The binder covers a surface of adenylyl-sulfate kinase from Gammaproteobacteria where helices, a strand and adjoining loops present aromatic and aliphatic side chains among charged ones. The binder itself is a 75-residue miniprotein with three helices. All structures, and all gains and losses reported here, are computational estimates rather than measurements.

Target sequence: MVIWLVGMSGAGKTTIGRALYASLKAQRPQTVLVDGDEIRALFRHDQRADAYSLAGRRVNAERIQALCGWLDSQGIDVVCCILSMFQDISDDNRQRFSSYREVFVDVPLSTLISRDNKGLYQSALRGEQNNVVGVDIEYLPPQRPDLVLHNRHEPDDIPGYVARIRQLCGYPSPC

Starting binder sequence: SADPELLEALEIALRRMEEAGLPRVAPEVARLRETFERYEALSPEEQAEFLVELLRVFRRAIRLERERRRRGRRR

The two are predicted to dock like this:
């Protein structure tokens, strides 16, 4: 099983993904979390000048797809957190992986800009930073997600999101 | 069987963790190194267990390295 959590920077996909991972790991020891920024660090890709360009994002998405495919072939369940805007990769995932679910963590751009925890969006809007999805790179949401989560950034909502993803994937409720 | 390119990526990850000099994960990294040297001789179940543990330790190492850099900047 590969669970593909997608969304813009700041949407909360990593927070939800960590909670889902912890919940699944408790019952399924062969479960891993794959995070796009950590994979860039693994391959030293985050040190390249083009790492966050559209081309660099595609290289990272292709590497994550290959890694998830290998883990899946070993019988490992994968929770993957990735921005990913590449519909052809998402379509290929459905054929490549033994089982696949795509979860879109949907947050309006205006909310992401107002929260802006890392100063990412404000820097991009001032022209001080390039390659920011939603500012100088158009965001392309997934065309056919299996589940859409409208994240309000309320910590108390996280258990409900995890339960909905587990149900989508056919996992038993934790209680 | 493992993809040679992915095995090379695991070697790079392991070397990076060894070079980071993070005492909190150093014993776990040493055990991972010993197991990786026998990876091709492991059963499929043992290979899966190794991959799960490697990724867990790698994620912890990245967080500890980032935390150390933040503390260093404040000094």
């Amino acid at each position: 099983m590969v669970i593909w959590l997608v969304g813009m920077s700041g949407a909360g996909k990593t927070t939800i993904g960590r909670a889902l991972y912890a919940s699944l790991k408790a019952q399924r020891p062969q479960t891993v979390l794959v995070d796009g920024d950590e994979i860039r660090a693994l391959f030293r890709h985050d040190q390249r000048a083009d790492a966050y360009s559209l081309a660099g994002r595609r290289v990272n998405a292709e590497r994550i797809q290959a890694l998830c495919g290998w883990l899946d072939s070993q019988g490992i369940d994968v929770v993957c957190c990735i921005l990913s805007m590449f519909q052809d990769i998402s379509d290929d995932n459905r054929q490549r992986f033994s089982s696949y679910r795509e979860v879109f963590v949907d947050v309006p751009l205006s909310t992401l800009i107002s929260r802006d925890n890392k100063g990412l969006y404000q820097s991009a809007l001032r022209g001080e930073q390039n390659n920011v999805v939603g500012v100088d790179i158009e965001y392309l949401p997934p065309q056919r997600p299996d589940l859409v989560l409208h994240n309000r950034h309320e910590p108390d909502d996280i258990p409900g999101y995890v339960a909905r993803i587990r149900q989508l994937c056919g996992y038993p409720s934790p209680c | 069987s493992a993809d040679p390119e992915l095995l090379e990526a695991l070697e790079i990850a392991l070397r990076r963790m060894e070079e980071a000099g993070l005492p909190r994960v150093a014993p776990e990294v040493a055990r991972l190194r010993e197991t990786f040297e026998r990876y091709e001789a492991l059963s499929p179940e043992e290979q899966a267990e190794f991959l799960v543990e490697l990724l867990r330790v790698f994620r912890r190492a990245i967080r500890l390295e980032r935390e150390r850099r933040r503390r260093g900047r404040r000094r």

Each mutant is compared with its parent, the best design up to that point. The first changes Glu19 to Arg in binder helix 1, where the glutamate has no steady contact with the target. Predicted binding is improved, and this mutant becomes the parent. Arg19 makes no steady contact either, although binder Ala13 now meets target Phe43. The contacts offer no direct explanation for the gain.

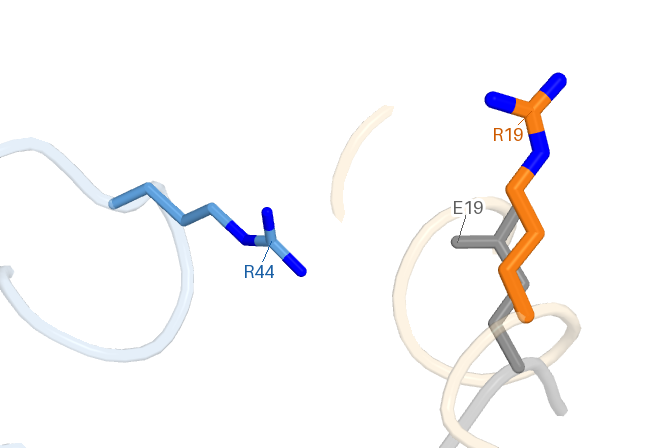
Glu19 to Arg with target Arg44, showing the old side chain in gray, the new one in orange and the target residue in blue. Only one of the repeated predictions is pictured each time, with dashes for its possible hydrogen bonds; the text counts only contacts that most of the models share.

Val52 to Met alters a helix 3 residue that nestles against target Gln30, Val32 and Ile76. The mutant is predicted to be strongly affinity-reducing, and valine stays. No reliable binding pose emerges, possibly because methionine is too long for the space that valine fills.

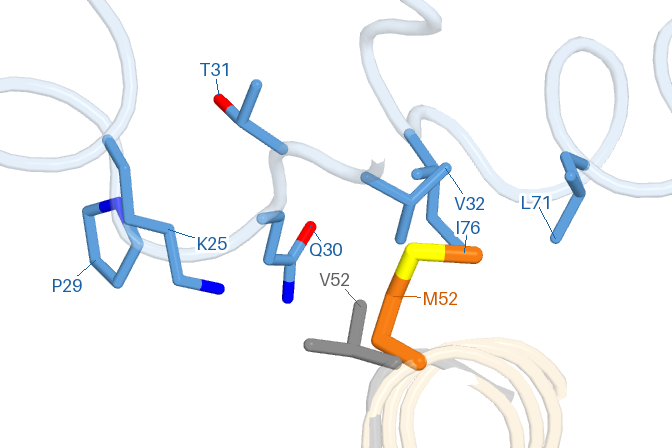
Val52 to Met, overlaid on the parent's pose, with target Gln30, Val32 and Ile76.

Val52 to Phe puts an aromatic ring at the same site. The modelled interface is likely far worse than that of the parent. Again the binder cannot be placed with confidence, which suggests that hydrophobicity cannot make up for excess bulk here.

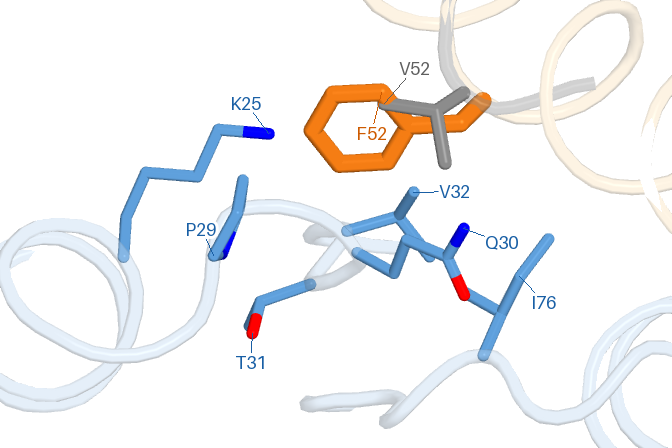
Val52 to Phe, overlaid on the parent's pose, with target Gln30, Val32 and Ile76.

Arg24 to Glu reverses the charge of a binder loop residue with no persistent target contact. Predicted binding is impaired, so arginine is kept. The pose becomes uncertain, and no lost contact of Arg24 explains this, though longer-range electrostatics may contribute.

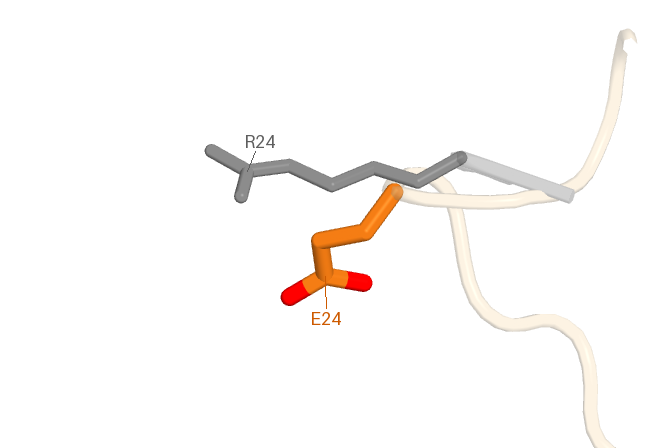
Arg24 to Glu, with no target residue near enough to draw.

Tyr39 to Trp enlarges a helix 2 residue that lies against target Trp70 and hydrogen-bonds to it. The prediction classes this mutant as strongly affinity-reducing, and it is dropped. It has no dependable pose. Tryptophan lacks the tyrosine hydroxyl, and its wider ring may crowd the target's indole.

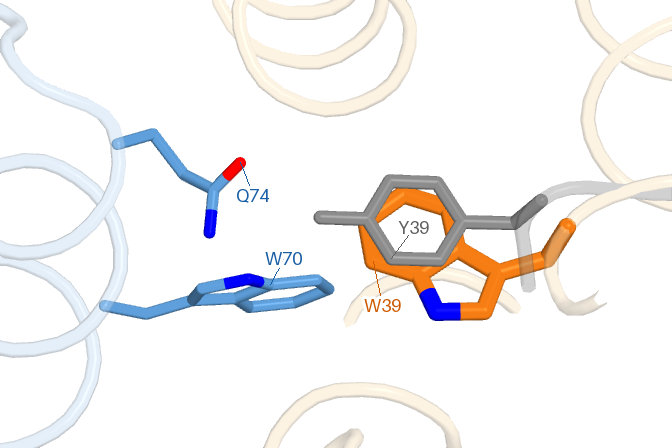
Tyr39 to Trp, overlaid on the parent's pose, with target Trp70 and Gln74.

Glu49 to Val and Leu51 to Phe come together in helix 3. Glu49 only grazes target Gln30, whereas Leu51 sits among target Trp70, Leu71, Gln74 and Ile76. The computed interface is likely far worse than the parent's, and neither substitution is kept. No clear pose results. Crowding at the enclosed position 51 is plausible, but the two effects cannot be separated.

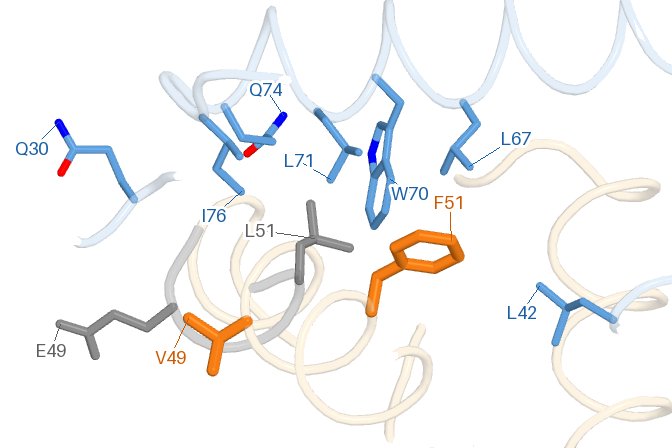
Leu51 to Phe and Glu49 to Val, with target Gln30, Trp70, Leu71, Gln74 and Ile76.

Arg16 to Thr shortens a helix 1 residue that hydrogen-bonds to the backbone of target Leu42 and rests against target Arg44 despite their like charges. Predicted binding is severely impaired, and arginine stays. The binder's placement is unresolved, perhaps because threonine is too short to reach that backbone.

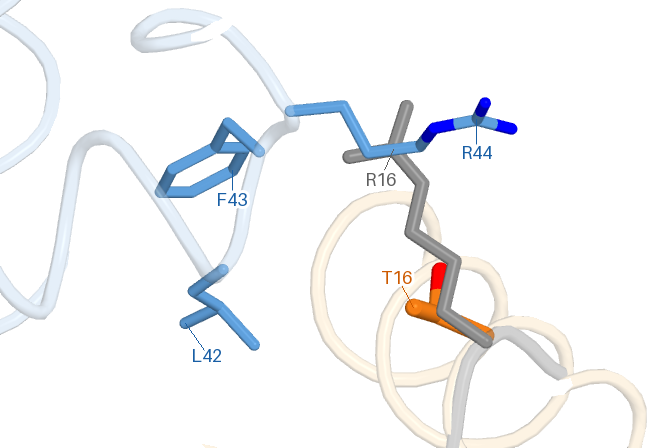
Arg16 to Thr, with target Leu42, Phe43 and Arg44.

Ala2 to Arg, at a binder loop position touching target Trp70, is paired with Arg16 to Pro, which replaces the same hydrogen-bond donor. The pair is predicted to be strongly affinity-reducing and is discarded. No trustworthy pose is obtained. Proline cannot donate that bond and may distort helix 1, although Arg2 could also contribute.

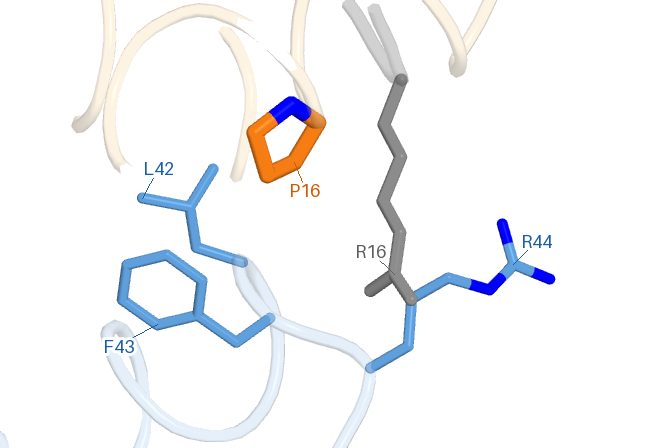
Arg16 to Pro, with target Leu42, Phe43 and Arg44.

Ala2 to Glu and Val52 to Glu replace the alanine beside target Trp70 and the valine beside target Gln30, Val32 and Ile76. The modelled interface is likely far better than the parent's, and both substitutions are carried forward. The pose shifts: Glu2 touches target Ala66, while Glu52 contacts target Tyr21 and Val32, hydrogen-bonds to Tyr21 and forms a salt bridge with target Lys25. Binder Asp3, Leu10 and Tyr39 gain contacts with target Trp70, Phe43 and Gln74, respectively, while binder Leu51 leaves Trp70, Gln74 and Ile76. Unlike methionine or phenylalanine, glutamate may be accommodated at position 52 because it finds polar partners nearby, but neither substitution can be credited alone.

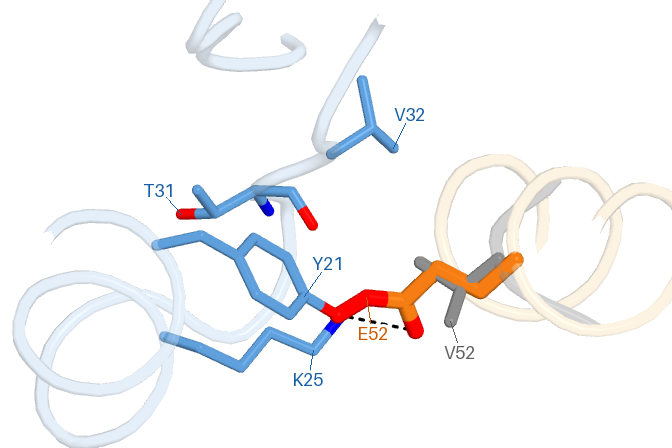
Val52 to Glu, with the old binder overlaid on the new pose beside target Tyr21, Lys25 and Val32.

Glu52 to Val removes the carboxylate that engages target Tyr21 and Lys25, and Leu55 to Val shortens a helix 3 residue that now only brushes target Leu33 and Leu42. Predicted binding is greatly improved, making this the parent. In another shift of pose, Val52 returns to target Gln30, Val32 and Ile76, and Val55 settles against target Val32 and Leu71. Binder Glu2 and Phe36 meet target Trp70 as Asp3 and Leu6 leave it, binder Met17 reaches target Leu42, and Tyr39 loses its bond to target Gln74. Two compact valines may fit this hydrophobic patch well, though their separate contributions are unknown.

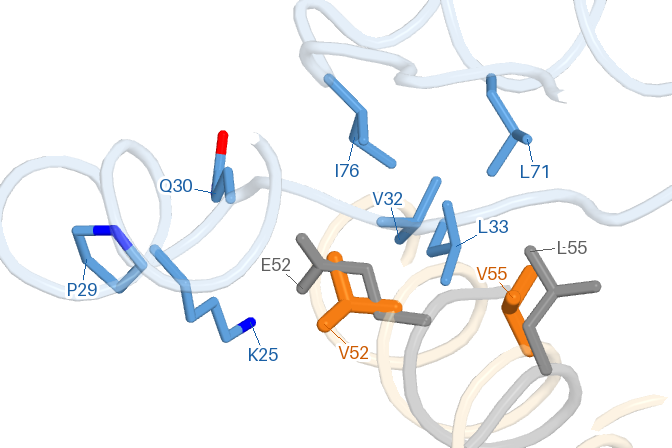
Glu52 to Val and Leu55 to Val, with the old binder overlaid on the new pose beside target Gln30, Val32, Leu71 and Ile76.

Ile12 to Val trims a helix 1 contact with target His45. It is combined with Arg59 to Val in helix 3, where arginine touches target Leu33 and forms a salt bridge with Glu38, close to the target's like-charged Arg18. The mutant is classed as strongly affinity-reducing in the prediction and is set aside. Its pose is indeterminate. Loss of the salt bridge, reduced packing or both may be responsible.

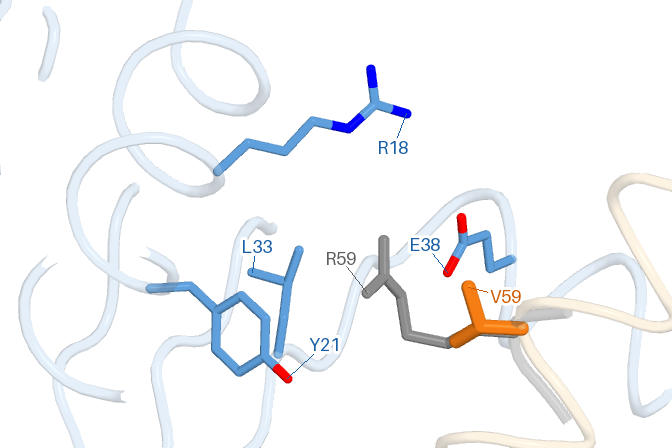
Arg59 to Val, overlaid on the parent's pose, with target Arg18, Leu33 and Glu38.

Ile62 to Arg adds charge where helix 3 leans on target Glu38 and Ala41. The computed interface is likely worse than the parent's, so isoleucine remains. In a different pose, Arg62 hydrogen-bonds to target Asn130 and forms a salt bridge with target Asp136. These polar contacts apparently do not compensate for the original fit.

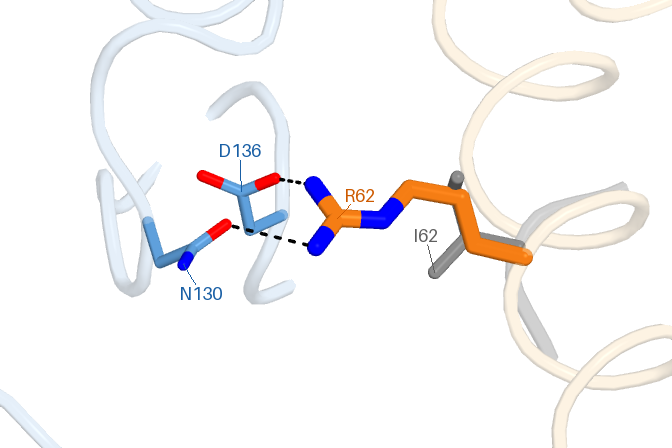
Ile62 to Arg, with the old binder overlaid on the new pose beside target Asn130 and Asp136.

Pro44 to Leu and Arg66 to His alter helix 3 residues with only marginal contacts, the former with target Gln74 and the latter with target Asp37, Glu38 and Ala41. Predicted binding is impaired, and the parent stands. The pose differs, and neither new residue steadily engages the target, leaving the cause unclear.

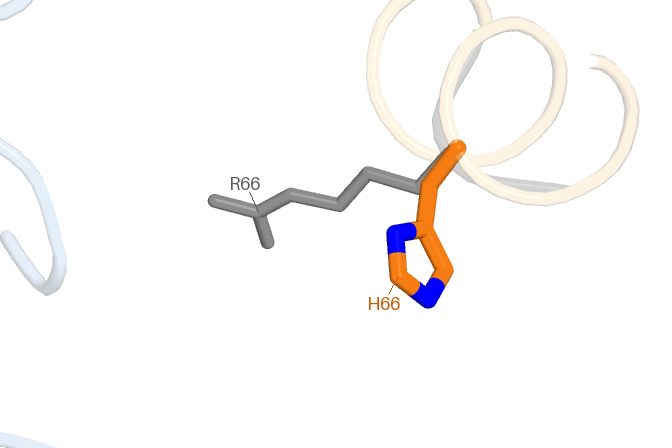
Arg66 to His, with the old binder overlaid on the new pose and no target residue near enough to draw.

Glu5 to Lys and Ile12 to Ala affect helix 1, where Glu5 forms a salt bridge with target Arg48 and Ile12 contacts target His45. The pair is predicted to be strongly affinity-reducing and is not kept. The pose shifts, with Lys5 skimming target Gln122 and Ala12 meeting target Arg126. Binder Glu2 loses its packing against target Trp70, and binder Leu6 leaves target Phe43 and Ala66. Charge reversal and the smaller side chain could each dislodge helix 1.

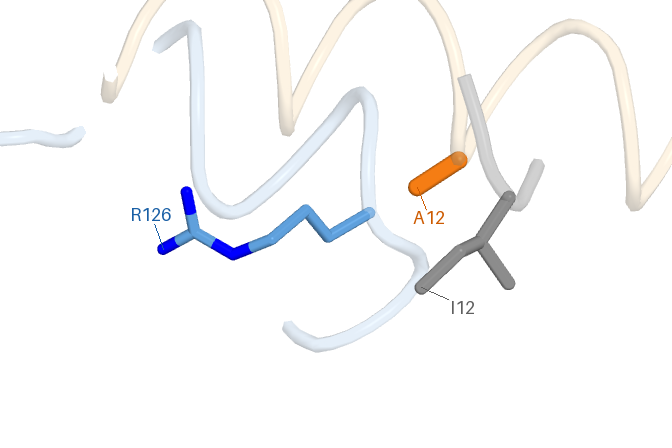
Ile12 to Ala, with the old binder overlaid on the new pose beside target Arg126.

Glu2 to Trp replaces a residue that touches and hydrogen-bonds to target Trp70, while Ile12 to Arg replaces the partner of target His45. The modelled interface is likely far worse than that of the parent, which is retained. Trp2 still touches Trp70 but without the hydrogen bond, and Arg12 lies near target Arg63. Despite some new packing elsewhere, binder Leu7 and Phe36 leave Trp70, and binder Glu65 loses its salt bridge with target Arg44. Both the missing bond and repulsion between the arginines may matter.

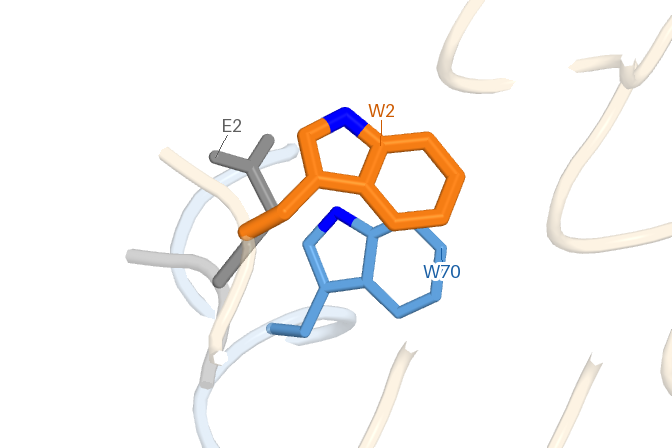
Glu2 to Trp, with target Trp70.

Ile12 to Thr changes the partner of target His45 on its own. Predicted binding is severely impaired, and isoleucine stays. The binder adopts a different pose, with Thr12 against target Arg126. A sizeable nonpolar side chain seems to be needed here, consistent with the mutants carrying valine, alanine or arginine.

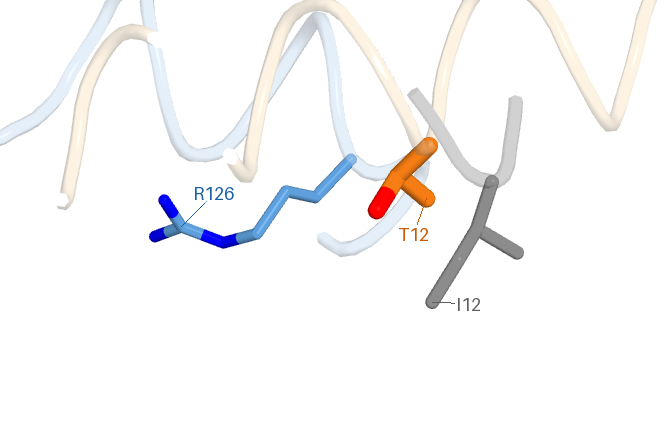
Ile12 to Thr, with the old binder overlaid on the new pose beside target Arg126.

Arg59 to Lys conserves the charge of the residue that contacts target Leu33 and Glu38. The mutant is predicted to be strongly affinity-reducing, and arginine is kept. Lys59 preserves the Glu38 salt bridge and hydrogen-bonds to the Leu33 backbone. Elsewhere some packing is gained, but binder Leu6 leaves target Phe43 and binder Phe36 leaves target Trp70. Positive charge alone appears insufficient, although the local contacts do not explain so large a loss.

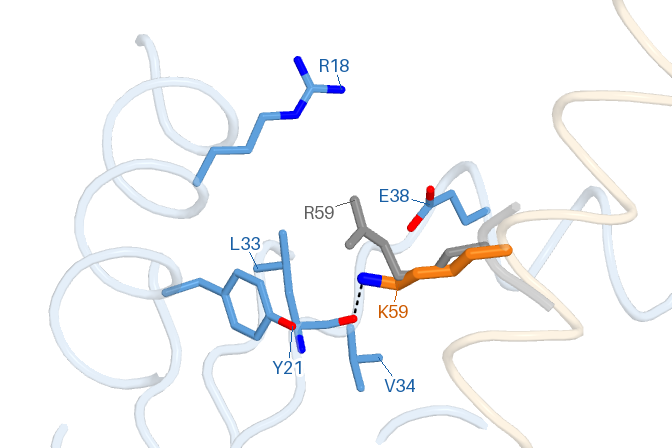
Arg59 to Lys, with target Arg18, Leu33 and Glu38.

The best design overall carries Ala2 to Glu, Glu19 to Arg and Leu55 to Val. It is predicted to bind far better than the starting design, and its interface is modelled with confidence.

Final binder sequence: SEDPELLEALEIALRRMERAGLPRVAPEVARLRETFERYEALSPEEQAEFLVELVRVFRRAIRLERERRRRGRRR

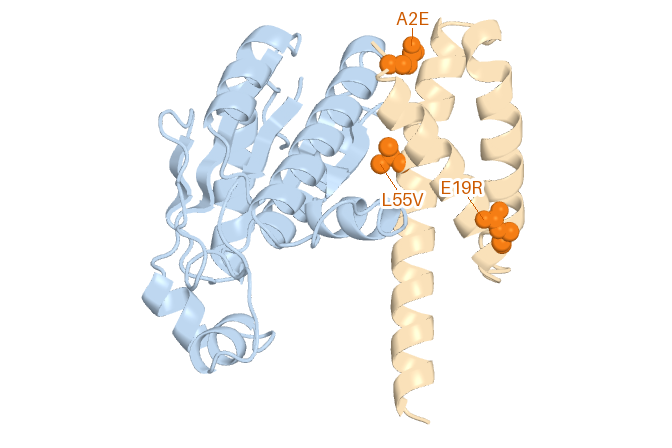
The final complex, with the target in pale blue, the binder in pale orange and side chains that differ from the start as orange spheres.

Against this target, the predictions favor closely fitted hydrophobic contacts edged by polar ones. Binder Glu2, Leu7, Leu10, Phe36, Tyr39 and Leu51 surround target Trp70, with Glu2 and Tyr39 supplying hydrogen bonds. Nonpolar binder residues, including Leu6, Ala9, Ala13, Met17 and Phe58, cover target Leu42 and Phe43. Compact valines suit binder positions 52 and 55 beside target Val32, and isoleucine is preferred at 12 and 62. At the edges, the predictions favor binder Arg16 for the target's Leu42 backbone and Arg59 for its Glu38, while binder Glu5 and Glu65 pair with target arginines. Arginine is also preferred over glutamate at binder positions 19 and 24, without steady contact.

The predictions argue against large hydrophobic residues at binder position 52, tryptophan at 39, threonine at 12 or 16, arginine at 62 and even the conservative lysine at 59. Phenylalanine at 51, proline at 16 and lysine at 5 are also suspect, though each appears only alongside another substitution.